A lone tryptophan sits in a long loop of this target, an NTP pyrophosphohydrolase from Cryobacterium. Nearby, a helix offers hydrophobic side chains and a pair of arginines, and a strand offers backbone for hydrogen bonding. The binder is a 91-residue minibinder. Every structure and binding effect described here is a computed prediction, and nothing has been measured.

The target sequence: MTAVTASDLRGRTHITSRALTRLIRVLSAEALTVSADQVTVGLTDAAGRLAVHVRAPIGITSLSATRSWPDPHSDGTVLQRTERARQHIRLETGRLTGTDVAHVIVQVSGATINPEGRRLL

The starting binder: MSEEERREKLKRLKELIKFALSLDDSIEGRAIFVQAVAIVQSMAVDVLGIDVNFPFTVTISDEGVTVISDEELRRTKKGLKKVLKIIEEAE

Predicted starting complex, target first:
Amino acid sequence: MTAVTASDLRGRTHITSRALTRLIRVLSAEALTVSADQVTVGLTDAAGRLAVHVRAPIGITSLSATRSWPDPHSDGTVLQRTERARQHIRLETGRLTGTDVAHVIVQVSGATINPEGRRLL
Amino acid sequence: MSEEERREKLKRLKELIKFALSLDDSIEGRAIFVQAVAIVQSMAVDVLGIDVNFPFTVTISDEGVTVISDEELRRTKKGLKKVLKIIEEAE
């Protein structure tokens, strides 16, 4: 599914905080490979701009066999993935909603293990 | 999974836990520690069939990066030592 077009956003200048929270929850879940119900989103106003706080675990695929040690992670380290998620949320929220995002804070609290090879969307 | 494959994975899990416990308390050491802990958590499910959760928090913002608190580090190391003891007593 392609992103919402600019014409759709130009027809509406306001987005409810509930709708924005739901969007950011989905973006975060995708980026951190966790279920959306594991994501907590806080929105605040930063001088007329949006400040986003995301708290969630990070999804780790169950590794039944790895050939390399100590870091066989093909998708990057926890720190790398967390920073990538932060940038993704910032960029996609702005792009999809037209909202001026001042900053995004991502707080990863532990890991959750996804079943063998399955990635949660 | 064969008994030989399982035994090899147990050895690797034990080595990874010992490696994590050997890391110093620097910011870089904590970053490597968190990565190692995440891998241990995944391997423990696959190899031991146990669902373990190790507390750590990573916060990234425009102001910087915070990697696992002192309290979380202590608790997670304690958990790692428990898993290591389980592996060694089963050998």

At the start, the binder's first helix lies along the target loop that carries the tryptophan, W69, and its second helix meets target I60, V78, A111 and I113. Binder residues 56 to 60 pair with the target backbone at G110, V108 and V106, and binder D62 forms salt bridges with target R86 and R90. A script picks the changes, and each trial is made on, and compared with, the best design so far, called the template.

The first trial, Q41N+F56M, is inferior by the score. In the binder's second helix, Q41 hydrogen bonds to the backbone of target A111 and rests against A111 and I113, whereas the shorter asparagine holds no lasting contact. At loop position 56, methionine still touches target G110 but gives up the backbone bond there and the contact with A111. Either change could be responsible.

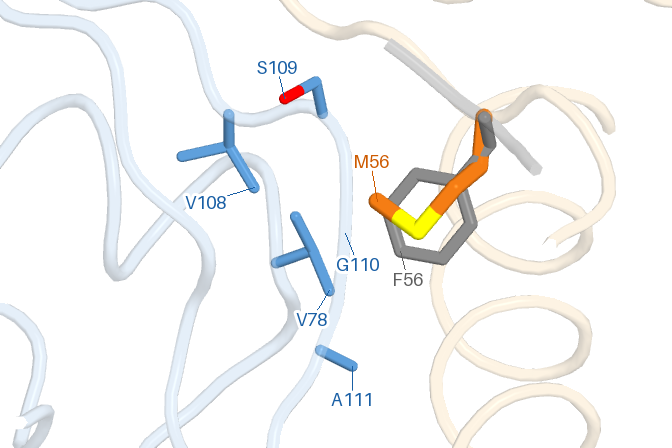
F56M beside target V108, G110 and A111, with the old side chain in gray, the new one in orange and target residues in blue. Only one of the repeated predictions is pictured each time, with dashes for its possible hydrogen bonds; the discussion ignores those that don't recur across predictions.

Next comes E15D+L16F+F56H, which the score finds far inferior. In the template, binder E15 has no stable partner, L16 leans on target W69, and F56 covers target G110 and A111. The variant cannot be placed reliably on the target, so there are no new contacts to explain the drop.

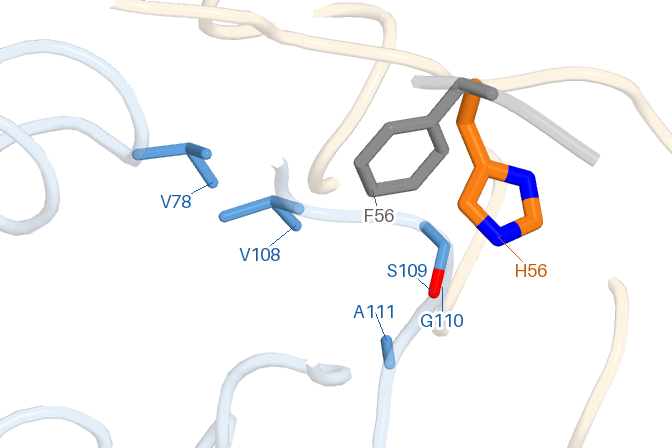
F56H near target V78, V108, G110 and A111.

F56W alone is superior by the score and becomes the template. Tryptophan keeps the backbone bond to target G110 and the contacts with G110 and A111, and it also reaches V78 and V108. The larger ring probably fills a hydrophobic patch that phenylalanine leaves partly open, outweighing a lost hydrogen bond between binder S42 and target L63.

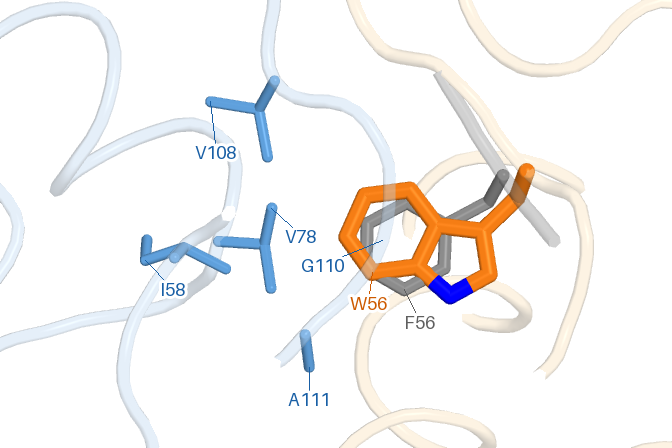
F56W among target V78, V108, G110 and A111.

K9R+I39D+D46A is superior by the score, and all three changes carry forward. None of the old residues has a steady contact in the F56W template. Now R9, in the first helix, lies against target A65, while in the second helix D39 grazes target P70 and A46 grazes S62 and L63. These light contacts explain little, and no single change can take the credit.

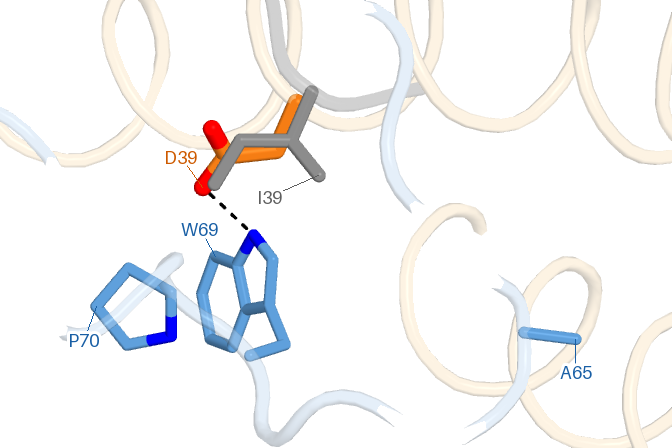
I39D near target A65, W69 and P70.

With R12H+L16M, the score is about level and the template stays. Binder R12 loses its hydrogen bond to the backbone of target A65, L16 loses its contact with target W69, and neither replacement finds a steady partner. This suggests that these first-helix contacts contribute little.

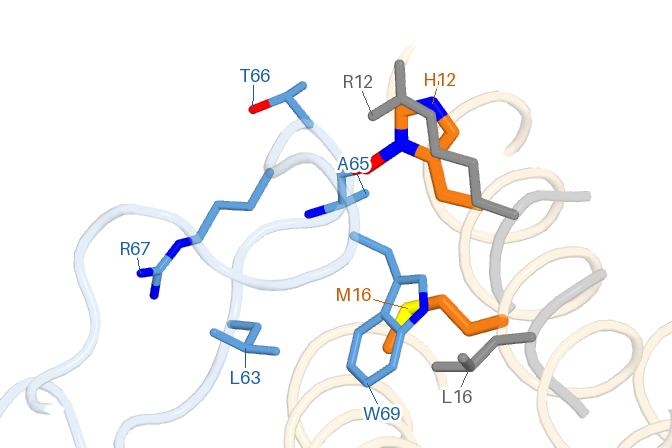
R12H+L16M alongside target A65, T66 and W69.

S42I+F54M+S61D proves far inferior by the score. Isoleucine at binder position 42 touches target I60, S62 and I113, but its side chain cannot make serine's hydrogen bond to the T61 backbone, and neighboring binder Q41 loses its hold on target A111. In the binder's loop, M54 drops a faint contact with target G110, while on its strand D61 still meets target I105. The lost hydrogen bonds are a plausible cause, though the three changes are not separated.

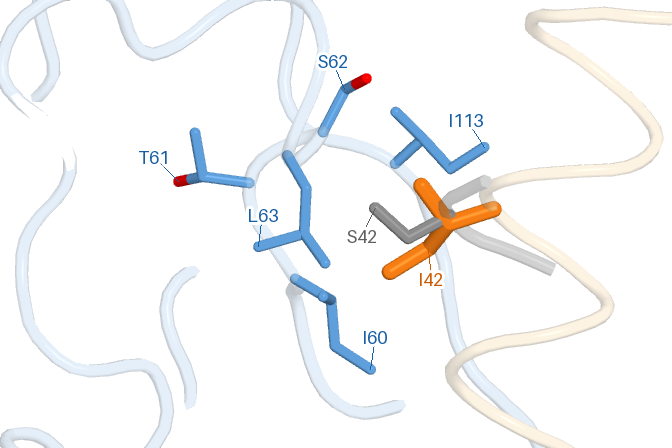
S42I next to target I60, T61, S62 and I113.

A31F leaves the score essentially unchanged and is not kept. In the second helix, alanine only brushes target L79, and phenylalanine settles against it. Binder I60 and V65 also gain contact with L79 as binder V58 loses it, so the packing may simply be redistributed.

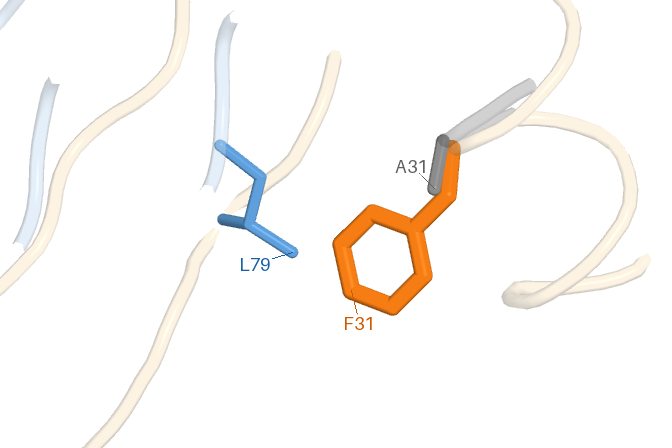
A31F beside target L79.

By the score, R12K+Q41E+S42H is far inferior. The old residues hydrogen bond to the target backbone at A65, A111 and T61 respectively, and all those bonds disappear. K12 skims target W69, E41 hardly reaches A111 and I113, and H42 rests on target I60. Charged glutamate lacks glutamine's hydrogen bond donor, which could matter against a backbone carbonyl. Since losing the R12 bond was tolerated earlier, positions 41 and 42 are the likelier causes.

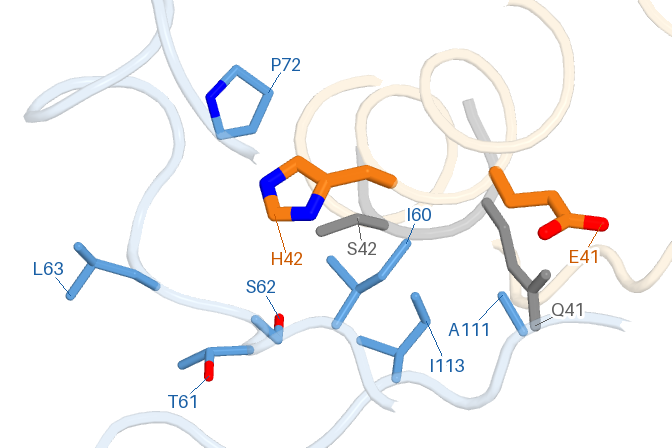
Q41E+S42H near target I60, T61, A111 and I113.

The trial of D39W+Q41Y+S42Y comes out inferior by the score. Where binder D39 only grazed target P70, W39 spreads over S64, A65, W69 and D71. Binder Y41 stays against target A111 and I113, and Y42 meets S62 and I113, but neither retains its predecessor's bond to the target backbone. Added aromatic surface apparently fails to make up for those bonds.

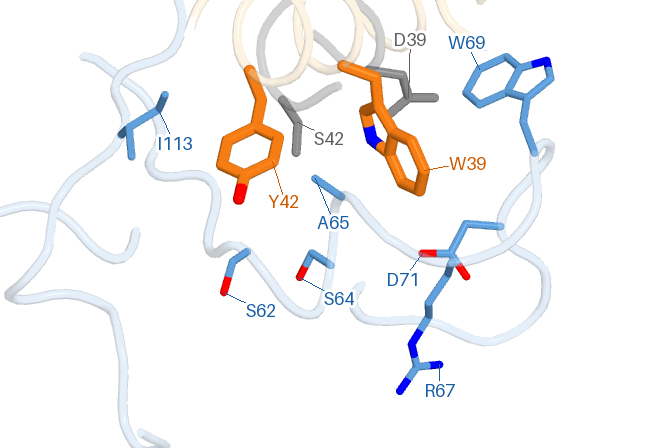
D39W+S42Y with target S62, S64, W69, D71 and I113.

Q41F on its own is inferior by the score. Phenylalanine touches target A111 and I113 as glutamine does, but without the hydrogen bond. Binder N53 picks up a bond to the A111 backbone, while binder Q35 loses contact with target T77 and binder T59 loses its bond to target Q107. This single change is the clearest sign that position 41 benefits from glutamine's amide as well as its reach.

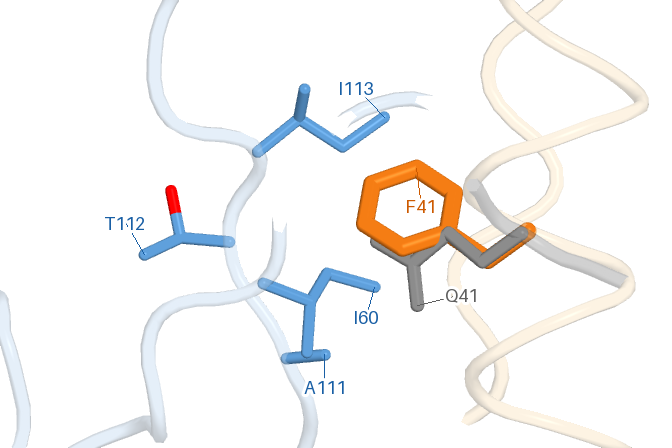
Q41F against target A111, T112 and I113.

R12N+A46S scores about the same as the template, which stays. Binder N12 lacks arginine's bond to target A65, while S46 turns alanine's faint contact into a hydrogen bond with the backbone of target L63. The bond from binder T59 to target Q107 also goes. The gain and losses may cancel, or each may be small.

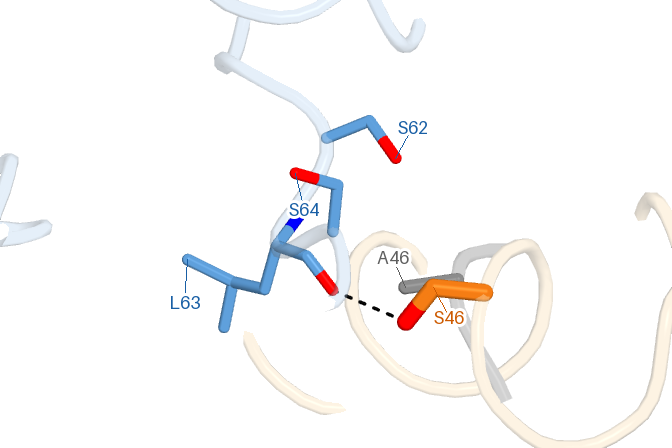
A46S beside target S62, L63 and S64.

A38M makes no real difference to the score and is set aside. From the second helix, methionine presses on target I60 and V78, which alanine scarcely reaches, but binder Q41 loses contact with target I113. There seems to be room for a larger side chain here, with no net reward.

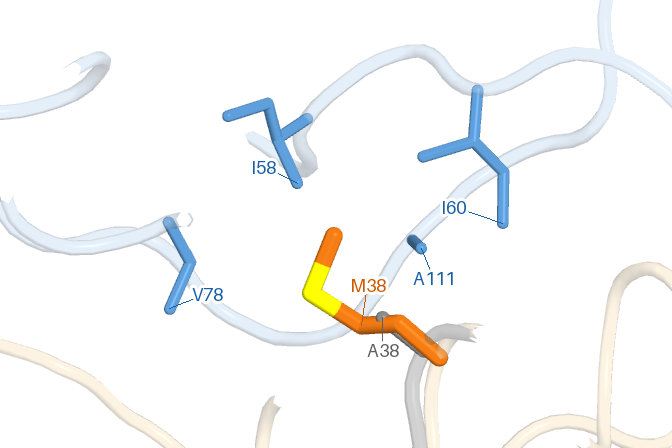
A38M near target I60 and V78.

For D39A the score is also about even, so D39 remains. Alanine trades a glancing contact with target P70 for packing against W69. Elsewhere, binder V67 gains target L79 and binder V45 loses target I113. The negative charge at position 39 therefore looks dispensable in this template.

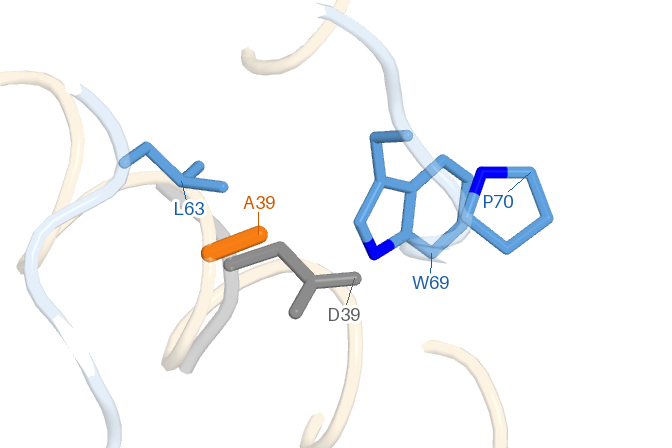
D39A with target L63, W69 and P70.

S42Q+S69T is superior by the score and becomes the template. Binder Q42 preserves serine's hydrogen bond to the target T61 backbone and adds packing against target I60 and L63. Binder Q35 and D39 gain hydrogen bonds to target H73, and R9 reaches target W69, although binder T57 loses contact with target Q107. The binder's loop position 69 has no steady contact before or after, so Q42 is the more likely contributor, but it is not tested alone.

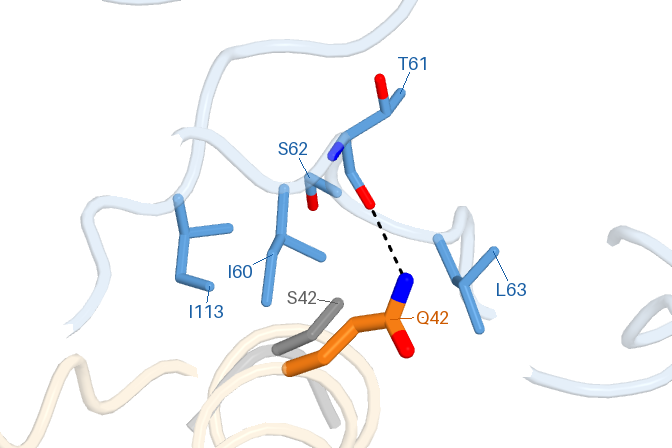
S42Q among target I60, T61 and L63.

The score rates A31L+A46I+D62E inferior to this new template. Binder L31 makes fuller contact with target L79, I46 rests on L63 as alanine did, and E62 keeps the salt bridges to target R86 and R90 while also touching H103. Amid other shifts in packing, binder D39 loses its bond to target H73 and binder V47 leaves target W69. The larger side chains may disturb the fit, but the contacts single out no cause.

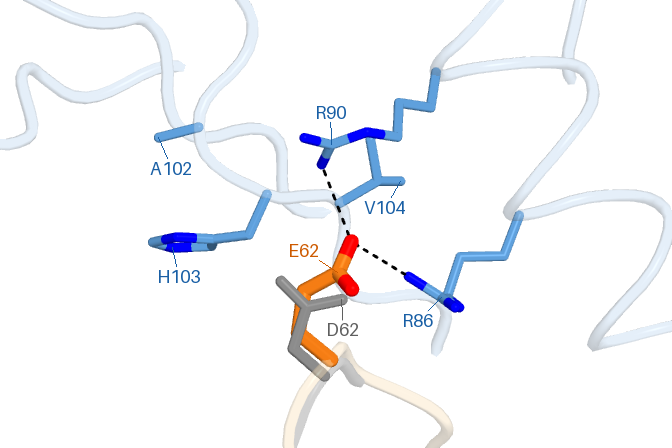
D62E near target R86, R90 and H103.

Q35L+Q41K+V58L is far inferior by the score. Binder Q35 hydrogen bonds to target H73 and the V78 backbone, whereas L35 only touches target I60. K41 loses glutamine's contacts with target A111 and I113. On the binder's strand, L58 keeps the backbone bond to target V108 and packs more widely, on V78, L79, T82 and V108. The whole binder shifts on the target, plausibly because both glutamine anchors are gone.

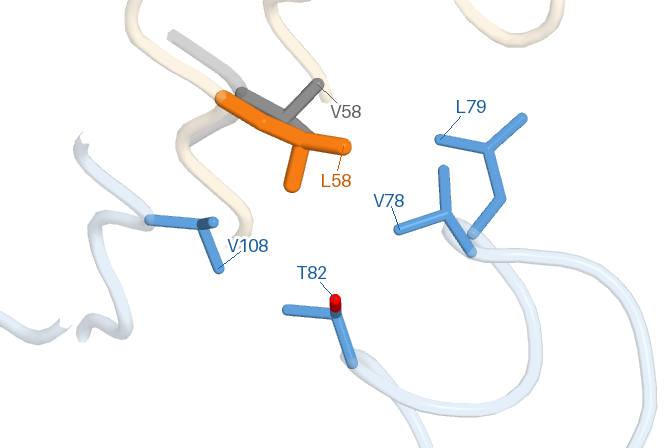
V58L among target V78, L79, T82 and V108.

The best design overall carries K9R+I39D+S42Q+D46A+F56W+S69T. It is far superior to the start by the score, and its interface is predicted with confidence.

Its sequence: MSEEERRERLKRLKELIKFALSLDDSIEGRAIFVQAVADVQQMAVAVLGIDVNFPWTVTISDEGVTVITDEELRRTKKGLKKVLKIIEEAE

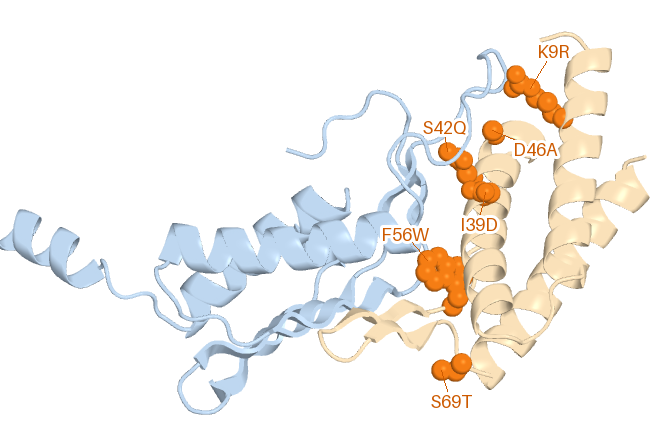
The final complex, with the target in pale blue, the binder in pale orange and the side chains that differ from the start as orange spheres.

Against this target, the predictions favor a binder that pairs its backbone with target V106, V108 and G110 and places tryptophan at position 56, where it can reach target V78 and V108. Along the same stretch, the best design keeps hydrophobic V58 and I60 against the target helix and acidic D62 facing target R86 and R90, though none of these is tested alone.

On the binder's second helix, the predictions favor side chains that both pack and hydrogen bond to the target backbone: Q35 to V78, Q41 to A111 and Q42 to T61. The case is strongest for Q41, since every variant that replaces it is inferior by the score. Positions 12, 16, 31, 38 and 39 appear more forgiving. What the predictions discourage is trading those backbone bonds for hydrophobic bulk or charge, even when the new side chain touches more of the target.